Interviewer: The surface this nanobody covers is a patch of helices and loops on a bacterial protein containing an antitoxin Xre/MbcA/ParS-like toxin-binding domain.

The target is: MSALLTEAQRVHDARHLSDRLIAEATGAAPSTARDWLAGRSVPTGSRADRLIELVEITDRLARVMDPEYIPIWLSRPLEVLDDDKPIERLAQGDYRSVAQLIGEIEYGVT

The starting binder is: QVQLVESGGGLVQPGGSLRLSCAASGFTFGDYFMYWVRQAPGKGPEWLSHMSAGGSNAKYTDSVKGRFTISRDNAKNTLYLQMNSLKPDDTAVYYCVAKDIFQVLKSYWGQGTQVTVSS

Here is the predicted structure of the unmutated complex.
């Protein structure tokens, strides 16, 4: 099984990321995300890039919140993102703005 | 309205221990990333430790690692800092700080509690 699919399964199971959230972050249908999670297919191109970025963001989020908060945070419109959801920014390839917010939570007190 | 009230500071001899408490009200405590910050006279604020929303992860600055322990009791809406092996250099006002993980740029500060480590 590819390393990327192993990571996707890990964040699905350990970080509460549903197939629908994985699909949304990657621009795929939910059935395609389920195929990835079952090992029936492998994402390529931009979908693979978005999945790598989602895994990295999810691991960063685990440093600042308990796992049950992660899907909620990703799905909530945030004023600091002009009311976009973090998951929508990830789907657009805007990894940087989401990573910057997580850094602001973790390090932005001083 | 958000309120943080620190307590547990005081005068202690070098090598001693203190436990600081931060009582929180006016918000859903579990949604907040929490910090301890201190400020010594004539110096800028120094981050000491933080704890994730919900309490599963903690991190420490090198100068307190192994001596200080952050913890939270979400049922009591309270953050703690256990301080052991205190040194004169730990003398400062200690602040509890909360950051809403959903609003991100907004931080709330307590009034501070004085810790003095002296012979």
């Amino acid at each position: 099984m590819s390393a990327l699919l192993t990571e996707a399964q890990r964040v699905h199971d350990a970080r509460h990321l549903s197939d629908r959230l994985i699909a949304e972050a990657t621009g795929a249908a939910p059935s395609t995300a389920r195929d990835w999670l079952a090992g029936r297919s492998v994402p390529t191109g931009s979908r693979a890039d978005r999945l790598i970025e989602l895994v990295e963001i999810t691991d960063r989020l685990a440093r600042v919140m308990d796992p049950e908060y992660i899907p909620i945070w990703l799905s909530r419109p945030l004023e600091v993102l002009d009311d976009d959801k973090p998951i929508e920014r990830l789907a657009q390839g805007d990894y940087r703005s989401v990573a910057q917010l997580i850094g602001e939570i973790e390090y932005g007190v001083t | 309205q958000v309120q943080l009230v620190e307590s547990g500071g005081g005068l202690v001899q070098p090598g001693g221990s203190l436990r600081l408490s931060c009582a929180a009200s006016g918000f859903t405590f579990g949604d907040y990333f929490m910090y301890w910050v201190r400020q010594a006279p004539g110096k800028g604020p120094e981050w000491l430790s933080h704890m994730s929303a919900g309490g599963s992860n903690a991190k420490y600055t090198d100068s307190v690692k192994g001596r200080f322990t952050i913890s939270r009791d979400n049922a009591k809406n309270t953050l703690y800092l256990q301080m052991n092996s205190l040194k004169p250099d730990d003398t400062a006002v200690y602040y509890c700080v909360a950051k809403d993980i959903f609003q991100v740029l907004k931080s709330y500060w307590g009034q501070g509690t004085q810790v003095t480590v002296s012979s």

How do they meet?

Designer: The binder's CDR2 lies along the target's Ala62 to Asp66. CDR3 covers a largely hydrophobic area including the target's Ile72, Trp73, Leu78, Leu101 and Ile105. CDR1 reaches the target's Val64, Tyr69 and Ile105, and the framework meets its tail, Val109 and Thr110. Numbering is sequential along each chain, without an antibody scheme. All structures and binding changes here are computed, not measured.

Interviewer: The first trial is F33I, in CDR1. What happens?

Designer: The mutation is predicted to improve binding. Phenylalanine rests against the target's Val64, Ile105 and Glu106, while isoleucine keeps just the hydrophobic partners. A compact aliphatic group may suit them better, although contacts also shift elsewhere, with binder Trp47 reaching target Tyr107. This becomes the best design so far, the base for each trial until something beats it.

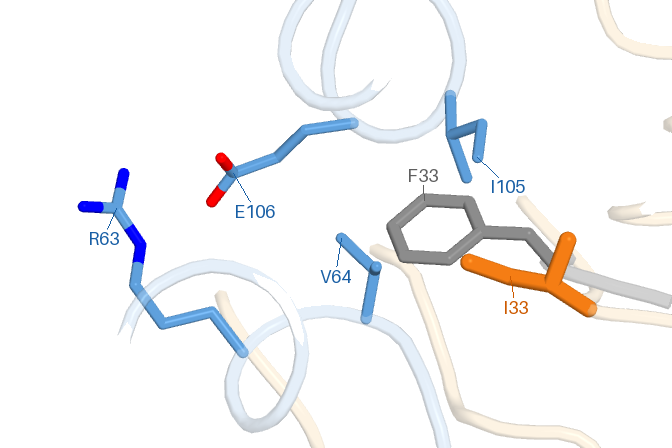
F33I is shown with the old side chain in gray, the new one in orange, and target Arg63, Val64, Ile105 and Glu106 in blue. Each close-up shows one of several predicted models, with close polar atoms joined by dashes; only those that persist from model to model count as bonds in the text.

Interviewer: What about D31E, in the same loop?

Designer: Predicted binding is essentially unchanged, so aspartate stays. It hydrogen-bonds to the target's Tyr69, whereas the longer glutamate only grazes that residue. That suggests this particular bond contributes little.

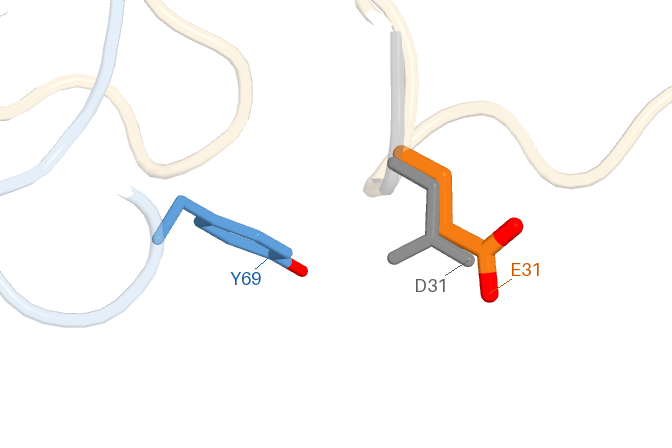
D31E is shown beside target Tyr69.

Interviewer: And I101L, in CDR3?

Designer: The predicted effect is negative. Isoleucine nestles among the target's Met65, Tyr69, Trp73 and Ile105. Leucine preserves the backbone hydrogen bond to Trp73 but packs only against Met65. Since the side chains are the same size, the position of the branch probably matters. Isoleucine stays.

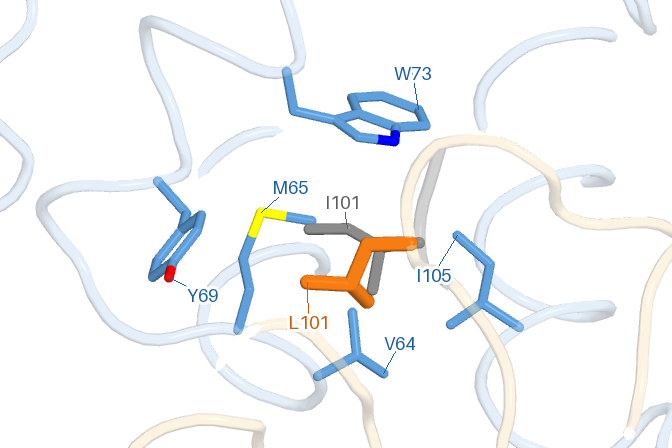
I101L is shown among target Val64, Met65, Tyr69, Trp73 and Ile105.

Interviewer: How does S107T fare, further along CDR3?

Designer: It makes no real difference to the prediction and is set aside. Serine and threonine both merely brush the target's Val109, so the added methyl group seems to find little to cover.

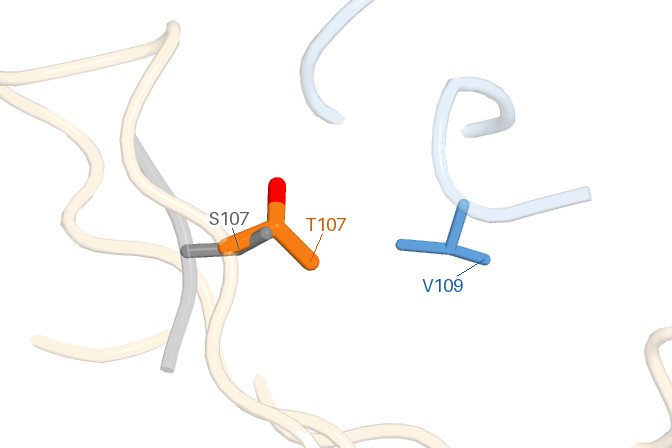
S107T is shown near target Val109.

Interviewer: What does H50N do, at the start of CDR2?

Designer: Its predicted effect is neutral. Histidine hydrogen-bonds to the backbone of target Arg63 and leans on target Glu106. Asparagine bonds to the backbone of Glu106 instead. It looks like an even exchange between polar groups, and histidine remains.

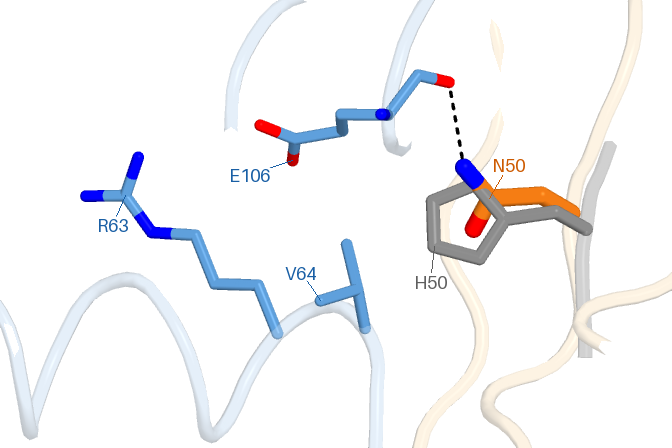
H50N is shown with target Arg63, Val64 and Glu106.

Interviewer: And A53P, also in CDR2?

Designer: Here the predicted effect is positive. Alanine makes a backbone hydrogen bond to the target's Asp66. Proline, which has no amide hydrogen, gives that up but lays its ring against the target's Met65 and Tyr69, while the backbone of binder Gly55 picks up a bond to Asp66. The added packing, perhaps with a stiffer turn, could explain the gain. A53P joins F33I in the best design so far.

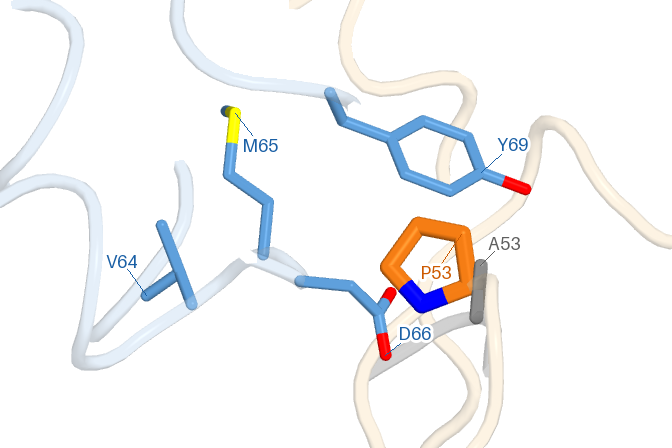
A53P is shown with target Val64, Met65, Asp66 and Tyr69.

Interviewer: Next door is S52T. What comes of that trial?

Designer: Modelled binding stays about level. Serine touches the target's Met65 and hydrogen-bonds to its Asp66. Threonine does both and also reaches target Val64. Keeping a small hydroxyl side chain appears to preserve what matters, but the extra contact brings no clear reward, so serine stays.

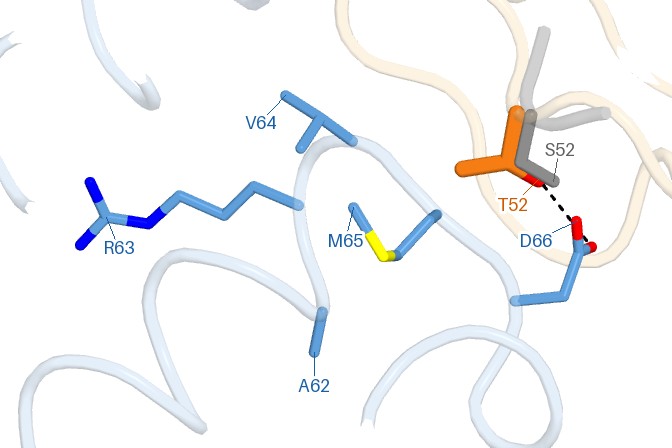
S52T is shown along target Ala62 to Asp66.

Interviewer: Back in CDR3, what about F102R?

Designer: It is predicted to impair binding severely. The phenyl ring sits among the target's Ile72, Trp73, Arg76 and Leu78. Arginine keeps only the contact with Arg76, bringing positive charges close together. Lost hydrophobic packing and repulsion probably both contribute, and the mutation is dropped.

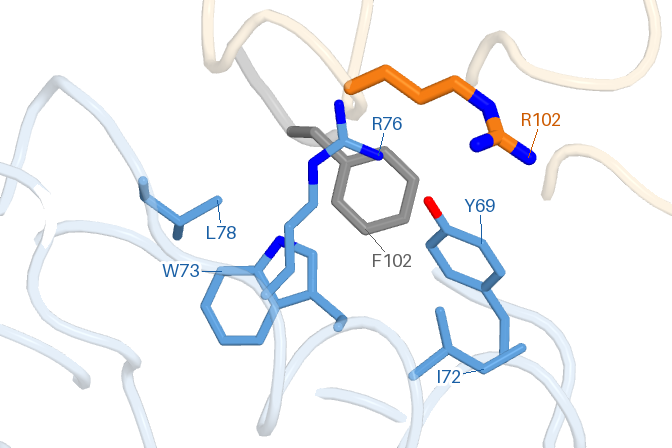
F102R is shown among target Tyr69, Ile72, Trp73, Arg76 and Leu78.

Interviewer: How does L105F do, in the same loop?

Designer: The prediction hardly moves. Leucine lies against the target's Val80 and Glu104, and phenylalanine extends to its Leu101 as well. Binder Lys99 also gains a salt bridge to target Glu104. The contacts don't explain why these additions yield nothing. Leucine is retained.

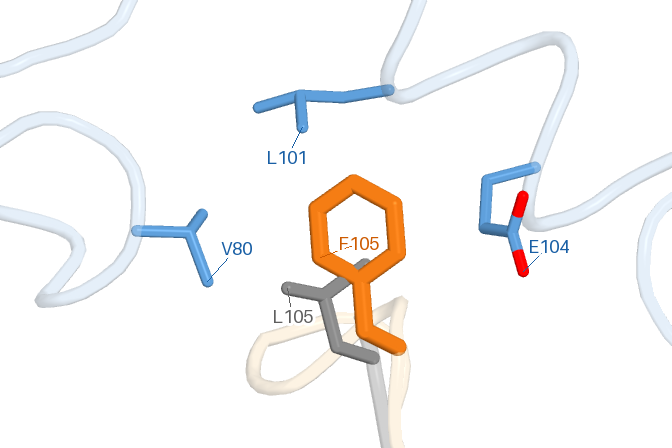
L105F is shown with target Val80, Leu101 and Glu104.

Interviewer: And V97Y, at the base of CDR3?

Designer: That mutation has a negative predicted effect, so valine stays. Valine fits against the target's Val109, whereas tyrosine only skims it and the adjacent Gly108. Binder Tyr35 and Val37 also lose packing against the tail, though binder Trp109 gains some. The large ring may be unseating the target's tail.

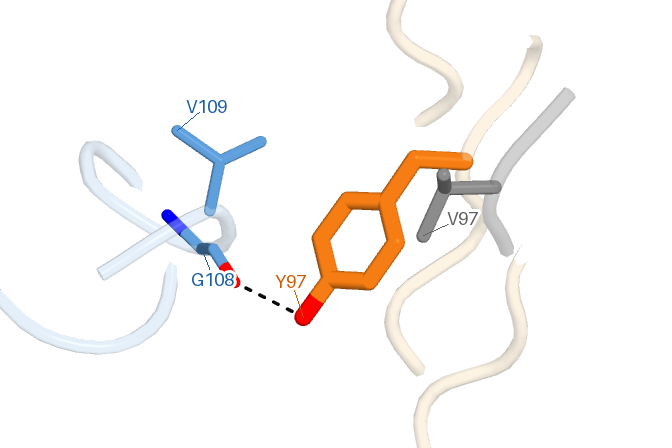
V97Y is shown beside target Gly108 and Val109.

Interviewer: What happens with S52K, in CDR2?

Designer: The predicted effect is strongly negative. Lysine stretches along the target's Arg63, Val64 and Met65 and bonds to the backbone of its Ala62, but serine's hydrogen bond to target Asp66 disappears. So do the backbone bonds from binder Gly54 and Ser56 to that aspartate. Since threonine keeps this network and is tolerated, I infer that it matters more than the added contacts. Serine remains.

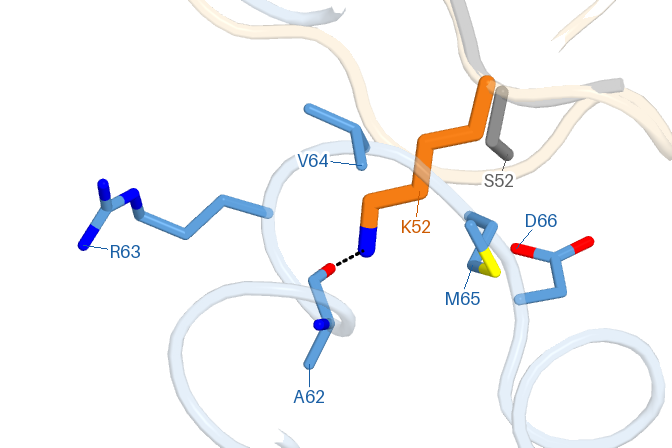
S52K is shown along target Ala62 to Asp66.

Interviewer: What about V104P, in CDR3?

Designer: It is predicted to improve binding. Valine contacts the target's Leu101, Glu104 and Ile105, and proline keeps only Leu101 and Ile105. No contact is gained, so the contacts alone don't account for the result. Proline may hold the loop in a suitable shape while still covering those hydrophobic residues. The best design so far now carries F33I, A53P and V104P.

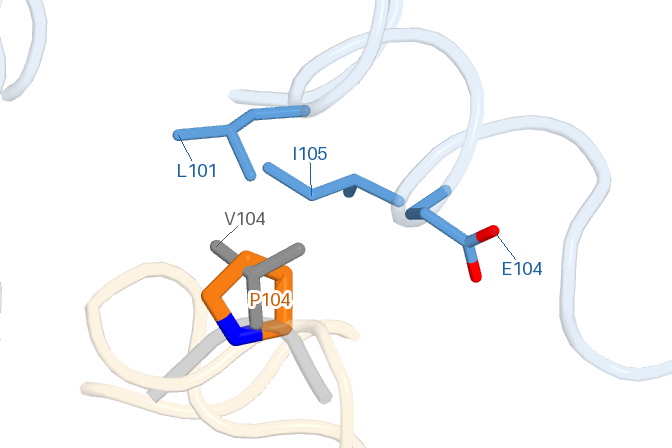
V104P is shown with target Leu101, Glu104 and Ile105.

Interviewer: How does the trial of F102D turn out?

Designer: Aspartate is predicted to impair binding. It forms a salt bridge with the target's Arg76, hydrogen-bonds to its Tyr69 and still touches its Leu78, but phenylalanine's packing against target Ile72 and Trp73 is gone. Binder Pro53 loses its packing too. Even a complementary charge apparently cannot replace the ring's hydrophobic coverage, so phenylalanine stays.

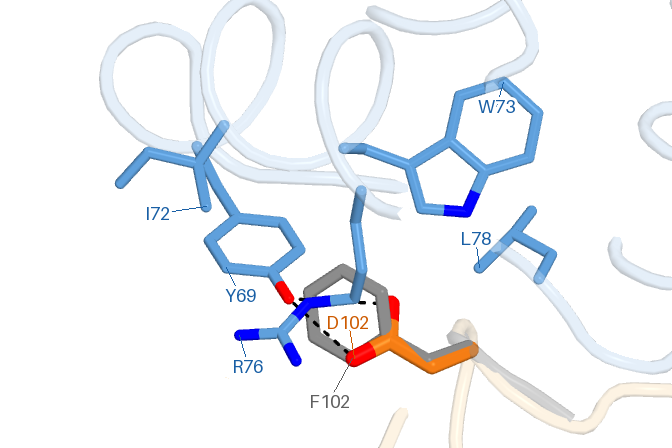
F102D is shown among target Tyr69, Ile72, Trp73, Arg76 and Leu78.

Interviewer: And N57L, in CDR2?

Designer: Predicted binding is much the same. Asparagine hydrogen-bonds to the target backbone at Ala62 and Met65, while leucine rests on the target's Arg63 and Val64. The salt bridge from binder Lys59 to target Glu106 is lost as well. New packing may roughly offset the polar losses, and asparagine is kept.

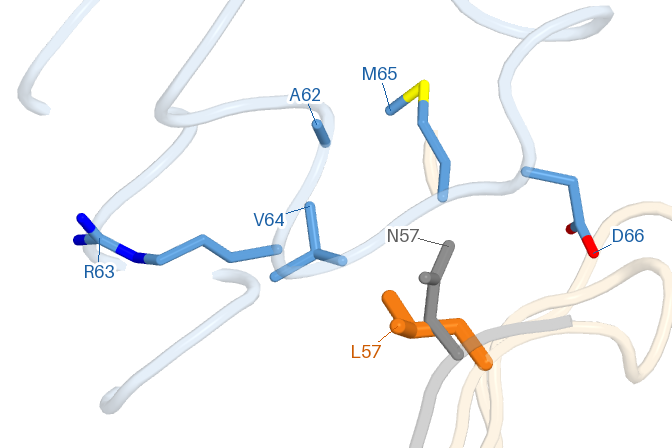
N57L is shown along target Ala62 to Asp66.

Interviewer: What does S107Q do, in CDR3?

Designer: It is neutral in the prediction and is not adopted. Where serine scarcely reaches the target's Val109, glutamine lies against it and hydrogen-bonds to its backbone. Perhaps the cost of ordering a flexible side chain and stripping its water cancels the benefit.

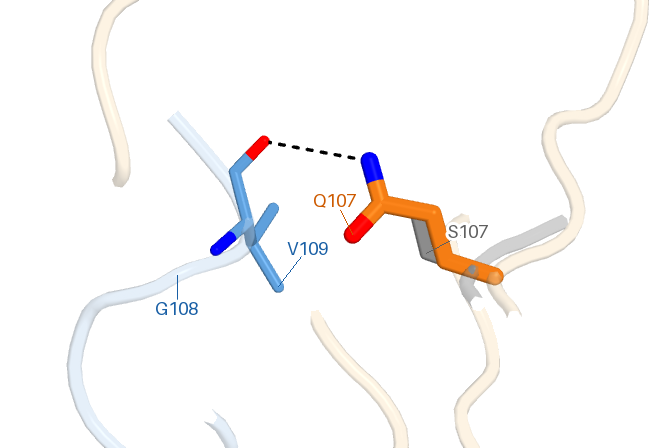
S107Q is shown beside target Gly108 and Val109.

Interviewer: What about L105F, now with binder Pro104 beside it?

Designer: Again there is no appreciable predicted change. Phenylalanine keeps leucine's contacts with the target's Val80 and Glu104 and adds its Gln100 and Leu101. With either neighbour, leucine seems to supply enough hydrophobic surface, and it stays.

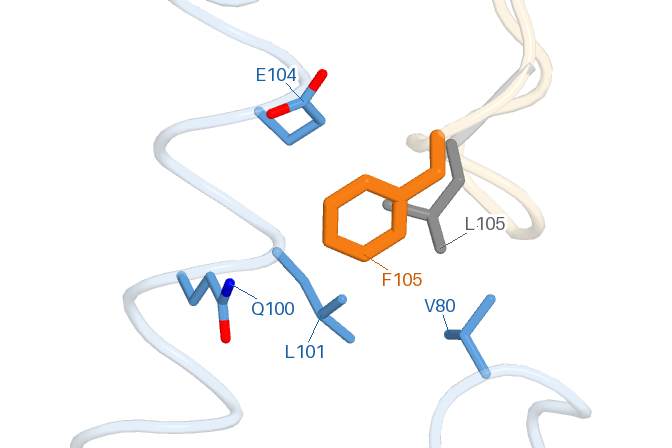
L105F is shown with target Val80, Gln100, Leu101 and Glu104.

Interviewer: How does P53K fare, in CDR2?

Designer: Lysine is predicted to impair binding greatly. It retains proline's contact with the target's Tyr69 but loses its Met65, and the backbones of binder Gly55 and Ser56 let go of target Asp66. As with S52K, a long, flexible side chain seems to disturb the turn around that aspartate, despite carrying the opposite charge. Proline remains.

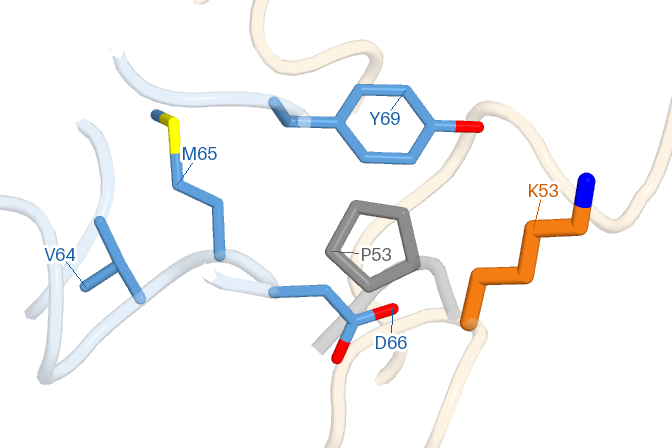
P53K is shown with target Val64, Met65, Asp66 and Tyr69.

Interviewer: And Y35W, in CDR1?

Designer: The predicted effect is negative. Tyrosine hydrogen-bonds to the backbone of target Ile105 and rests against target Val109. Tryptophan touches the target's Val109 and Glu106 but lacks that bond. Binder Lys59 also loses its salt bridge to Glu106, and binder Val37 its contact with target Thr110. Both the missing hydroxyl and the extra bulk may be responsible, and tyrosine stays.

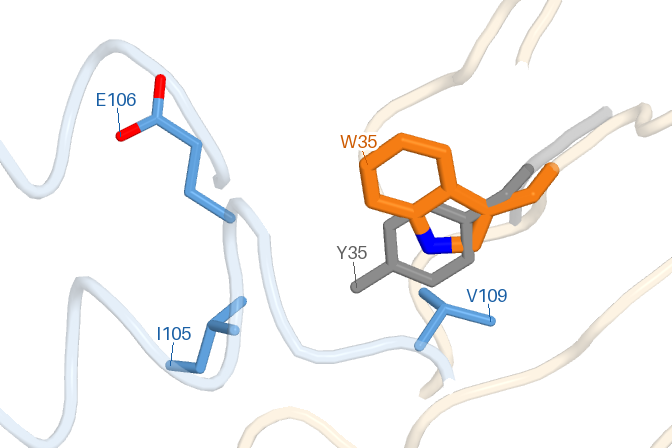
Y35W is shown with target Ile105, Glu106 and Val109.

Interviewer: Which design is best overall?

Designer: The one carrying F33I, A53P and V104P. It is predicted to bind far better than the start, and its interface is modelled with confidence.

Its sequence is: QVQLVESGGGLVQPGGSLRLSCAASGFTFGDYIMYWVRQAPGKGPEWLSHMSPGGSNAKYTDSVKGRFTISRDNAKNTLYLQMNSLKPDDTAVYYCVAKDIFQPLKSYWGQGTQVTVSS

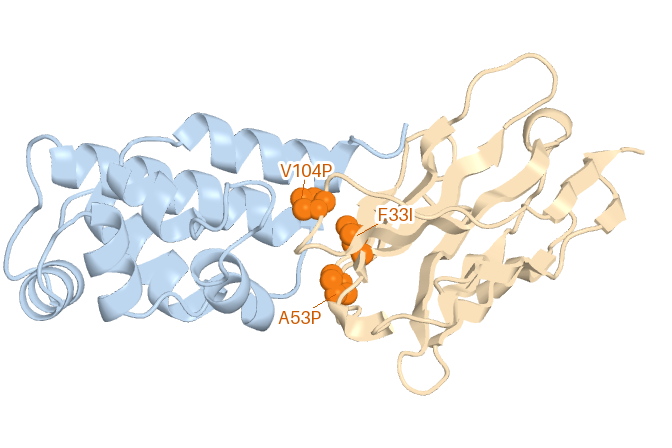
The final complex is shown with the target in pale blue, the binder in pale orange, and the side chains changed by F33I, A53P and V104P as orange spheres.

Interviewer: So what does this target want from a binder?

Designer: The predictions favor hydrophobic side chains of a particular shape. Binder Ile33 covers the target's Val64 and Ile105, binder Ile101 meets its Met65, Tyr69 and Trp73, and binder Phe102 spans its Ile72, Trp73, Arg76 and Leu78. Prolines at binder positions 53 and 104 pack against the target and may steady their loops.

They also favor a CDR2 turn that hydrogen-bonds around target Asp66, with serine or threonine at binder position 52. Near the target's tail, they prefer tyrosine at binder position 35 and a small valine at 97.

Binder positions 31, 50, 57, 105 and 107 tolerate the mutations tried, without predicted gain even when contacts are added. The predictions argue against lysine at binder positions 52 and 53, either charge at 102, leucine at 101, and extra bulk at 35 or 97.